Changes to a minibinder against a DUF6884 protein

The target is a DUF6884 domain-containing protein from Natrialbaceae.

Target sequence: MTKTLALVGCGSEKRDKQTEAKSLYTSTYFAKKRQWAEGCDTWRILSAEHGVVYPATVLEPYDTAMADLSDEQTDEWATDVMADLRPQLSSFDEVVVLAGRDYFDPISDELRQVAPTVQWPFKGKRLFEQMEWLEKTSPPDQSTLGSFG

Starting minibinder sequence: MVKVQAFVNYLEGGRLEVIVQVTYDDGSTAKYKFPVIRDPNYKDKIREVVREIARKLGIRNYTFEILVEQ

In silico complex, binder last:
Amino acid sequence: MTKTLALVGCGSEKRDKQTEAKSLYTSTYFAKKRQWAEGCDTWRILSAEHGVVYPATVLEPYDTAMADLSDEQTDEWATDVMADLRPQLSSFDEVVVLAGRDYFDPISDELRQVAPTVQWPFKGKRLFEQMEWLEKTSPPDQSTLGSFG
Amino acid sequence: MVKVQAFVNYLEGGRLEVIVQVTYDDGSTAKYKFPVIRDPNYKDKIREVVREIARKLGIRNYTFEILVEQ
Repeated sequence: MTKTLALVGCGSEKRDKQTEAKSLYTSTYFAKKRQWAEGCDTWRILSAEHGVVYPATVLEPYDTAMADLSDEQTDEWATDVMADLRPQLSSFDEVVVLAGRDYFDPISDELRQVAPTVQWPFKGKRLFEQMEWLEKTSPPDQSTLGSFG
Repeated sequence: MVKVQAFVNYLEGGRLEVIVQVTYDDGSTAKYKFPVIRDPNYKDKIREVVREIARKLGIRNYTFEILVEQ
């Protein structure tokens, strides 16, 4: 069985009180990414403020977006994210990135060097098309089960 | 109930492309596209434009959310 890690971009709309990260982001866009990622073996959230976040980690709401970071801040973010991810990546056969270009581009070169396979299904897609992909494409566990279901 | 979604995509030069999609109960849709300058108040600008669209369409009750590419 292929072991898949999903990396999920966060969302700009958030609850106004601290909560677990998986429940902090309120848009239907995030909800669709979470639903897809929960069909993978493991998933993590990419936060512009916090780097790699485990879904159950309690966070205060924040307003930081990757588009607001300077080039130097983006490089620091990418360094921190990859320092967190690198020791985890040996446990997975593939990484699927469910995040926009601002989150993927800073880590893509290193991620592809370390992980066996990296897929970025949002490449070249506008937000609407990303949501369509999430609705129409089965995550790995459901694709395997659906063959003779 | 009528559903209004603002889809926000980043453009070069600190600009945003906003597509507002209005979805009626029968599944039909209307779309409106406009640019917005990215600044701390850009979501308020989107809300203002959406209120104007809703007024022009005669929509009094609708759900609304802003979806930003991330």

Every structure and every effect on binding described here is a computed prediction, plausible perhaps, but not measured.

1. What happens when the starting design, the first reference for comparison, takes L11Q and E69S? The pair is predicted to weaken binding. In the reference, the binder's Leu11, on the first strand, only grazes target Arg126, while its Glu69, in the C-terminal tail, hydrogen-bonds to target Gln130. The variant cannot be placed reliably on the target, so its contacts are unknown. Serine may be too short to reach Gln130, but either change could be responsible, and neither is kept.

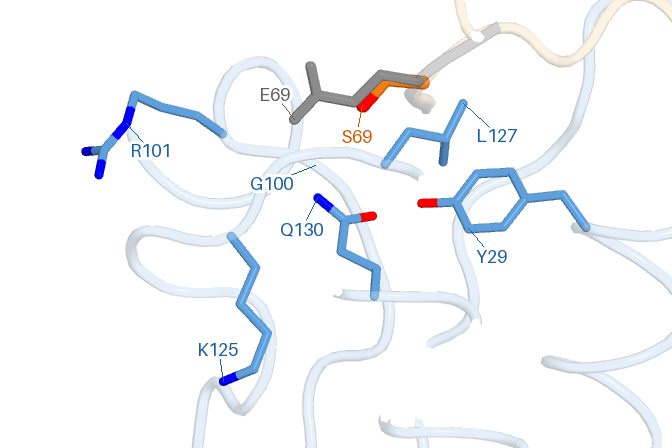
The E69S site, with the old side chain in gray, the new one in orange and target residues, including Gly100, Arg101 and Gln130, in blue. Dashes in these pictures mark polar contacts in a single prediction; the description keeps to bonds found in a majority of the models.

2. What does Q21R do on the binder's second strand? It is predicted to strengthen binding. Gln21 hardly reaches target Phe128, whereas arginine lies against that ring and forms a salt bridge with Glu135 on the same target helix. Its long chain and positive tip seem to suit an aromatic surface beside an acid. Elsewhere, binder Ile19 and Lys31 settle against Phe128 and binder Gln5 gains a hydrogen bond to target Thr28, while binder Tyr10, Arg38 and Lys43 lose their respective contacts with target Ala67, Asp68 and Ser12. This variant becomes the reference.

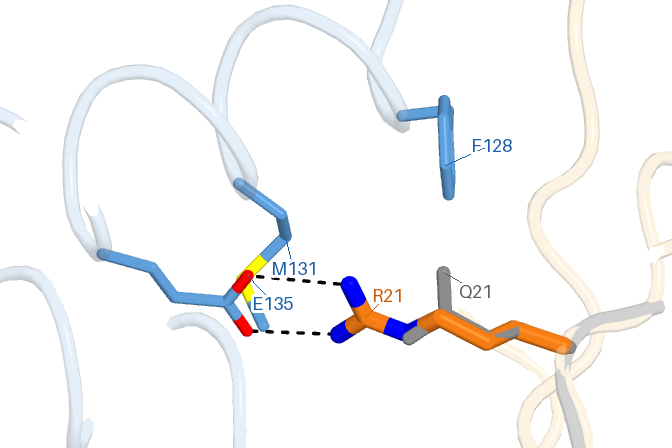
Q21R beside target Phe128, Met131 and Glu135, with the old binder laid onto the new pose.

3. How do L16V and K33E fare together? They are expected to enhance affinity. Binder position 16, on the second strand, has no lasting contact with the target as leucine or valine. Lys33, on the third strand, has none either, but glutamate there forms a salt bridge with target Arg126. Swapping a positive charge for a negative one near that arginine is a plausible source of the gain, although the effects of the two changes cannot be separated. Both are carried forward.

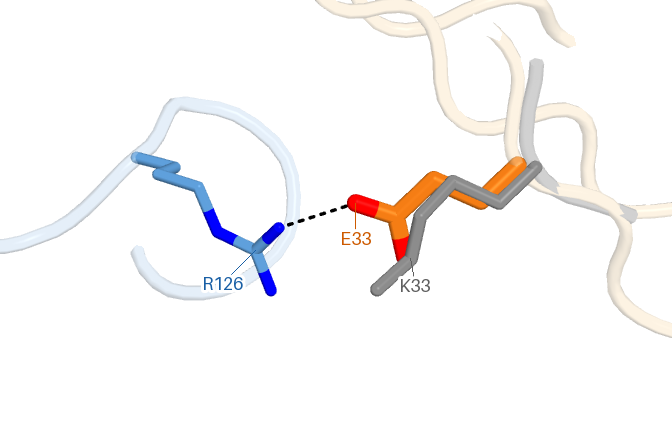
K33E shown with target Arg126.

4. What follows from E65S on the binder's fourth strand? A large predicted loss of binding. Glu65 rests against target Thr28 and hydrogen-bonds to both its side chain and its backbone, while serine keeps no stable hold on the target. Binder Gln5 also loses its hydrogen bond to Thr28, and new packing of binder Leu67 against that threonine does not compensate. The site probably needs the reach of glutamate and the hydrogen-bond acceptors of its carboxylate. The reference keeps Glu65.

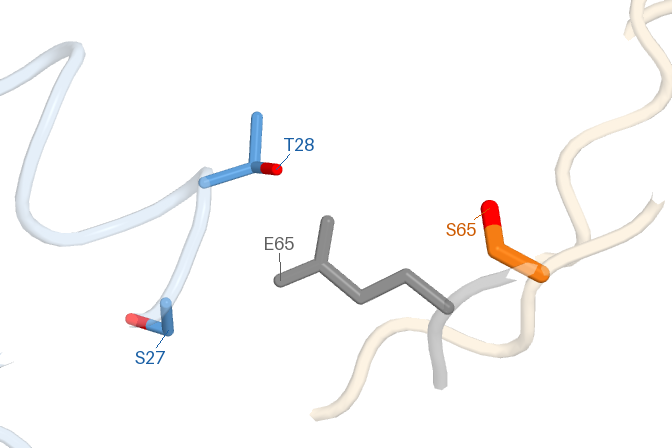
E65S next to target Ser27 and Thr28.

5. How does the binder's tail respond to E69W? The change is predicted to be highly damaging. Glu69 sits against target Gly100 and hydrogen-bonds to target Gln130; tryptophan gives up both to lean on target Arg126. The disturbance spreads to target Thr28, where binder Gln5 loses its hydrogen bond and binder Glu65 loses its packing and its bond to the backbone. The bulky ring may not fit where glutamate does, shifting the binder as a result. The variant is dropped.

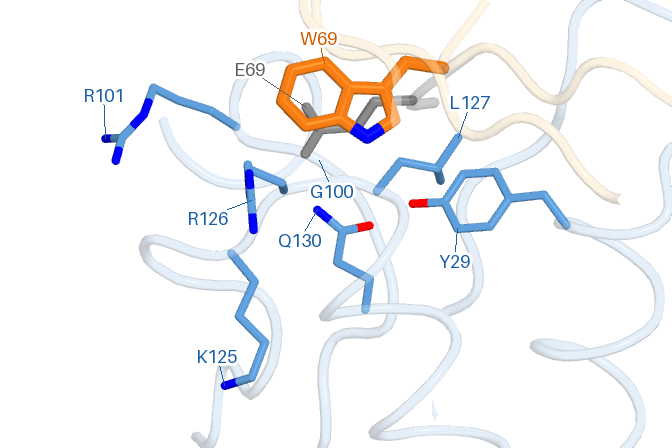
E69W among target residues including Gly100, Arg126 and Gln130.

6. What comes of combining L67Y with E69D? The combination is expected to reduce affinity sharply. Binder Leu67, on the fourth strand, lightly brushes target Ser27, Thr28, Tyr29, Leu127 and Met131, and binder Glu69 reaches target Gly100 and Gln130. No dependable arrangement of the complex emerges for the variant. Tyrosine could crowd the space around position 67, and aspartate could fall short of Gln130, but the blame cannot be divided between them. The reference stands.

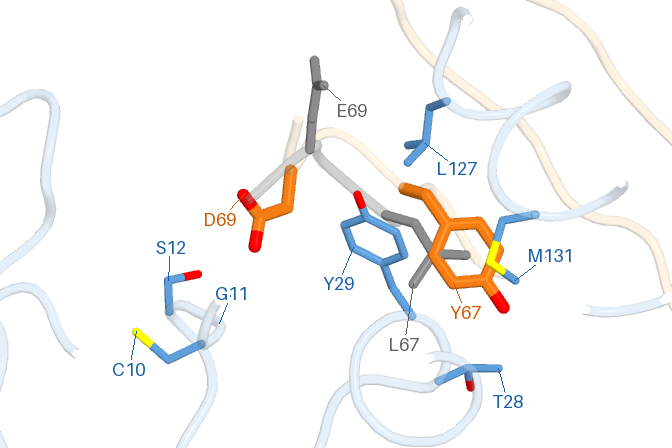
L67Y and E69D with target residues including Thr28, Tyr29, Leu127 and Met131.

7. What is the effect of Q5R on the binder's first strand? It is predicted to be deleterious. Gln5 hydrogen-bonds to target Thr28, whereas arginine forms a salt bridge with target Glu135 instead. That acid already pairs with binder Arg21, so another positive partner may add too little to pay for leaving Thr28. A new salt bridge has to be weighed against the contact it replaces. The change is not kept.

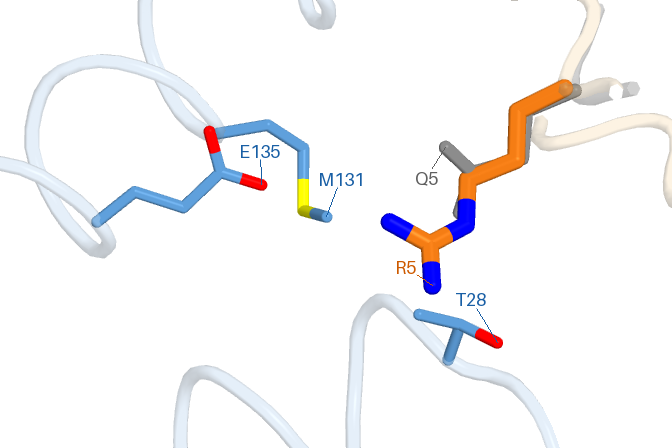
Q5R with target Thr28, Met131 and Glu135.

8. Does E17Q, on the binder's second strand, make a difference? It is predicted to be neutral. Glu17 forms a salt bridge with target Arg126, and glutamine, similar in size but uncharged, makes no persistent contact. This bridge appears dispensable, perhaps because binder Glu33 still pairs with the same arginine. The reference retains Glu17.

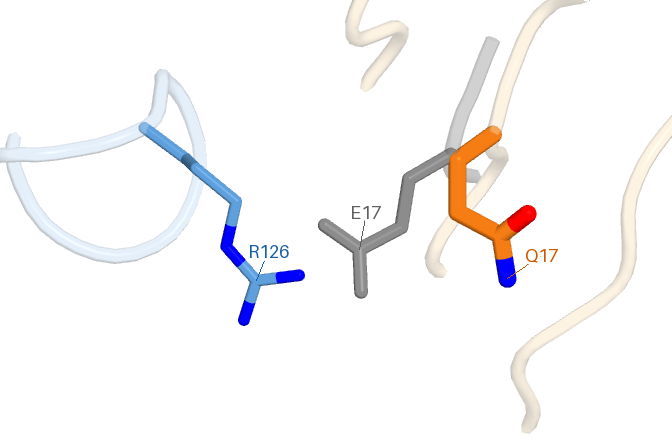
E17Q shown with target Arg126.

9. What about reversing a binder charge with R21E? This is predicted to weaken binding greatly. Arg21 covers target Phe128 and pairs with target Glu135, while glutamate does neither and is presumably repelled by Glu135. Binder Gln70 picks up hydrogen bonds to target Ser12 and Tyr29 without making up the difference. The predicted order at position 21, arginine over glutamine and glutamate, fits a site that favors a long, positive side chain. Arg21 stays.

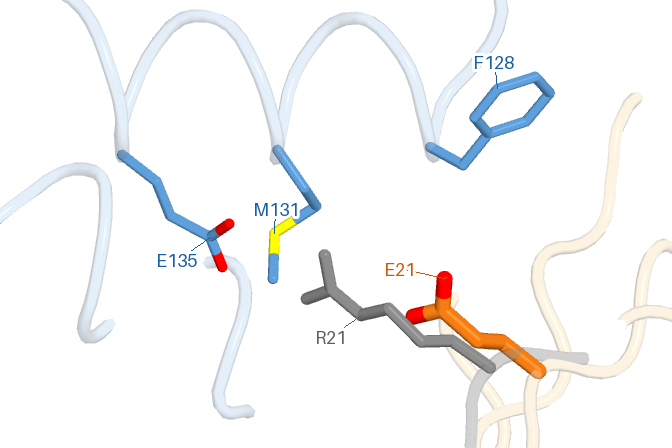
R21E beside target Phe128, Met131 and Glu135.

10. How does N9D play out on the binder's first strand? It is predicted to be beneficial. In the reference, Asn9 lies against target Arg126. Aspartate keeps that contact and adds a hydrogen bond to the backbone of target Leu127, a bond that asparagine makes in the starting design but lacks in the reference. With nearly the same shape, the carboxylate is probably a better acceptor for a backbone NH, and its charge complements Arg126. The variant is the new reference.

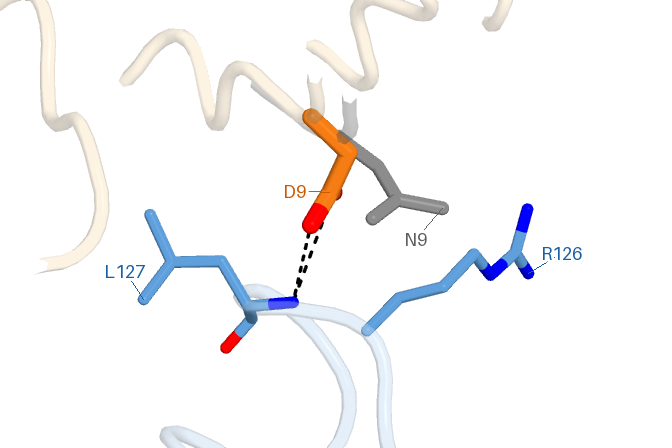
N9D next to target Arg126 and Leu127.

11. And what does D9S do at the same position? It is expected to reduce affinity. Serine still touches target Arg126, but the hydrogen bond from Asp9 to the backbone of target Leu127 is gone. A new hydrogen bond from binder Gln70 to target Ser12 does not offset this. Taken with the asparagine result, this suggests that aspartate's charge and backbone bond matter beyond simple contact with Arg126. Asp9 is retained.

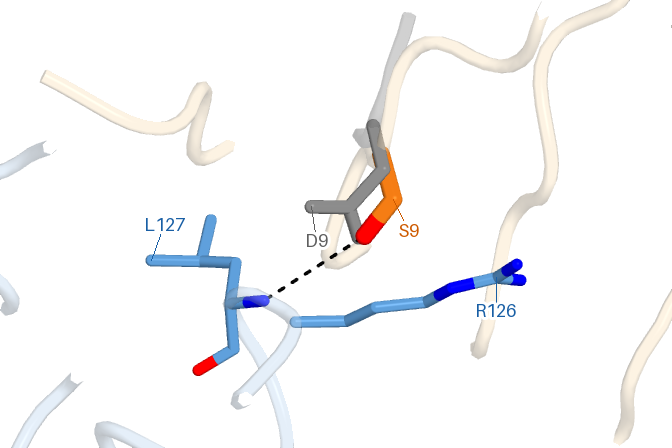
D9S next to target Arg126 and Leu127.

12. Where does L67R leave the design? It is predicted to be severely deleterious. Binder Leu67 makes only glancing contacts, but its neighbors on the target include the largely nonpolar Tyr29, Leu127 and Met131. With arginine, the binder's position on the target is too uncertain for contacts to be read. A long, charged side chain is probably hard to accommodate in these surroundings, so even a position in light contact can be selective. The reference keeps leucine.

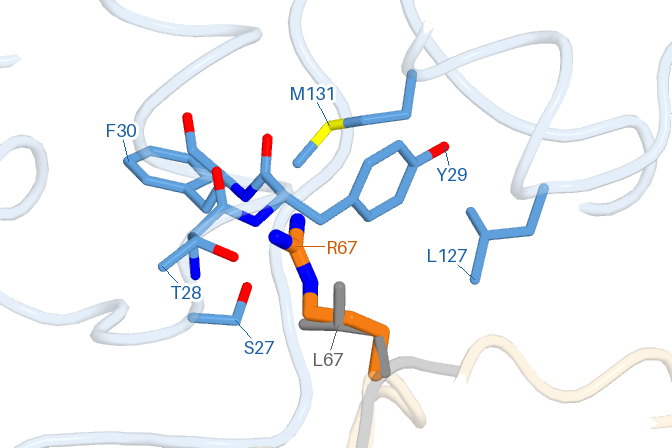
L67R among target residues including Tyr29, Leu127 and Met131, with the variant laid onto the earlier design's pose.

13. What do Q5L and I19V bring as a pair? A predicted gain in binding. At binder position 5, leucine replaces glutamine's hydrogen bond to target Thr28 with packing against it. On the second strand, Val19 rests on target Phe128 as isoleucine does. Binder Asp9 also comes to pack against target Leu127, and binder Leu67 against target Tyr29. Leucine, unlike arginine, stays with Thr28 and may suit its methyl group, while the smaller valine may let the sheet sit closer. Neither change is tested alone, and both enter the reference.

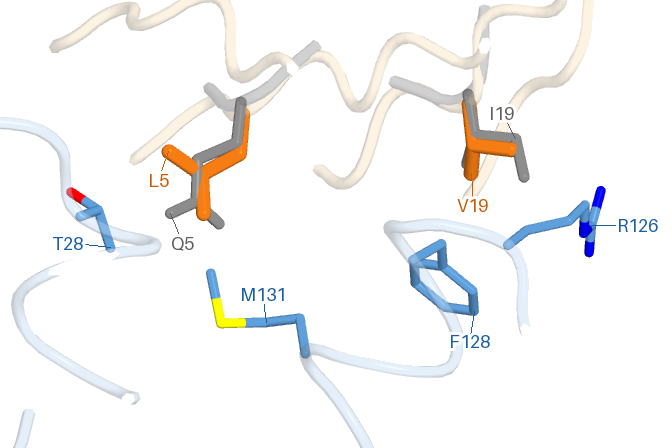
Q5L and I19V with target Thr28, Arg126, Phe128 and Met131.

14. How does the binder take Y32E with K56R? They are predicted to be tolerated, with binding about the same. Neither position 32, on the third strand, nor position 56, on the helix, holds a contact with the target before or after. Elsewhere, binder Glu69 gains packing against target Gly100, and binder Asp9 loses its packing against target Leu127. The changes are not carried forward.

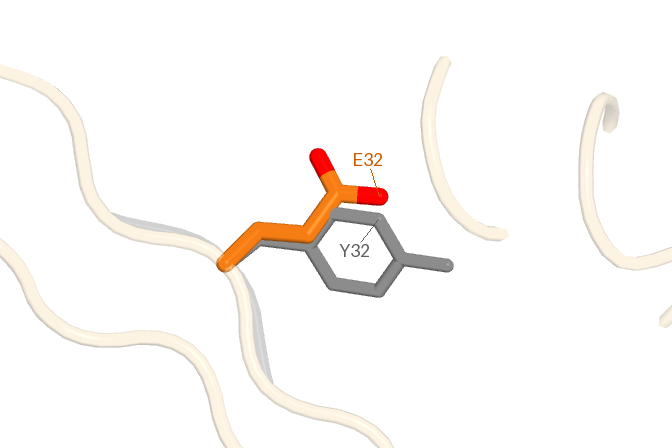
The Y32E site, with no target residue near enough to be drawn.

15. What results from K3E, early in the binder's first strand? Affinity is expected to stay much as it is. Neither lysine nor glutamate engages the target consistently, which probably explains why this charge reversal matters so little. Binder Gln70 loses its packing against target Cys10 at no apparent cost. The reference is unchanged.

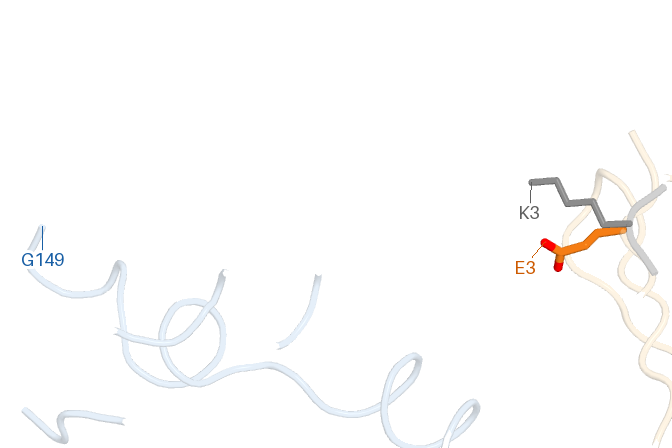
K3E shown with target Gly149.

16. What happens with D25P and N41Y in the binder's loops? The pair is predicted to be neutral. Proline restricts the backbone and tyrosine adds an aromatic ring, but neither position is in sustained contact with the target, with the old residues or the new. Neither change is adopted.

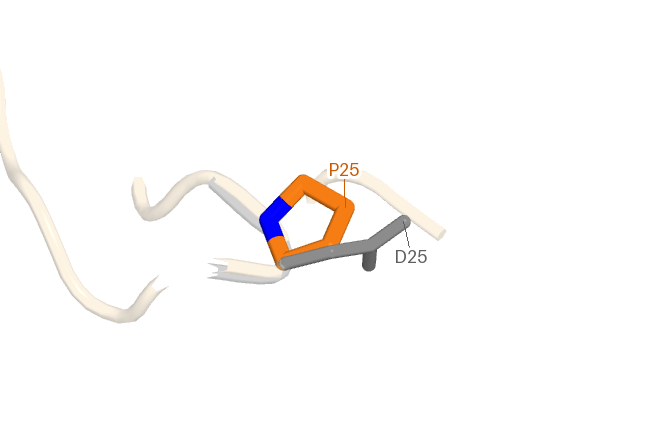
The D25P site, where no target residue lies close enough to appear.

The best design overall is variant 13, which carries Q5L, N9D, L16V, I19V, Q21R and K33E. It is predicted to bind far more strongly than the starting design, and its interface is modelled with confidence.

Final sequence: MVKVLAFVDYLEGGRVEVVVRVTYDDGSTAKYEFPVIRDPNYKDKIREVVREIARKLGIRNYTFEILVEQ

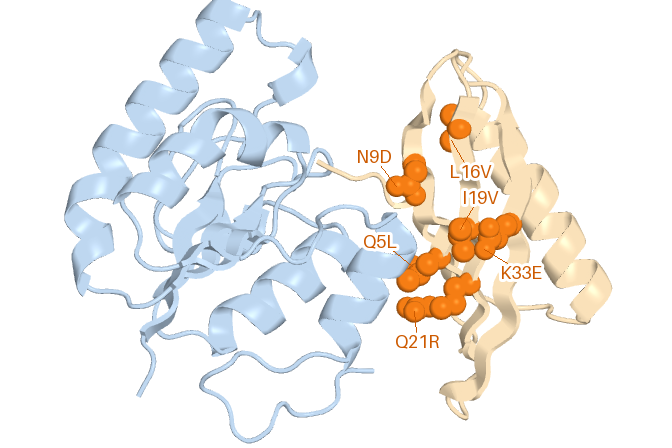
The whole final complex, with the target in pale blue, the binder in pale orange and the side chains that differ from the start as orange spheres.

What, then, does this target want from a binder? The predictions favor a sheet that covers target Leu127, Phe128 and Met131 with nonpolar side chains, here binder Phe7 and Val19, and matches the charges on either side. Binder position 21 does best with arginine, which lies on Phe128 and reaches target Glu135. Near target Arg126, acids are favored: aspartate at binder position 9, which also bonds to the Leu127 backbone, and probably glutamate at 33, with the charge at 17 then dispensable.

Around target Thr28 and Tyr29, the predictions favor glutamate at binder position 65 for its hydrogen bonds, leucine at 67, and an uncharged residue such as leucine at 5. In the tail, they favor keeping Glu69 for target Gln130, although its shorter replacements appear only alongside other changes. They argue against an acid at binder position 21, serine at 9 or 65, arginine at 5 or 67, and tryptophan at 69. Changes confined to positions away from the target make little predicted difference.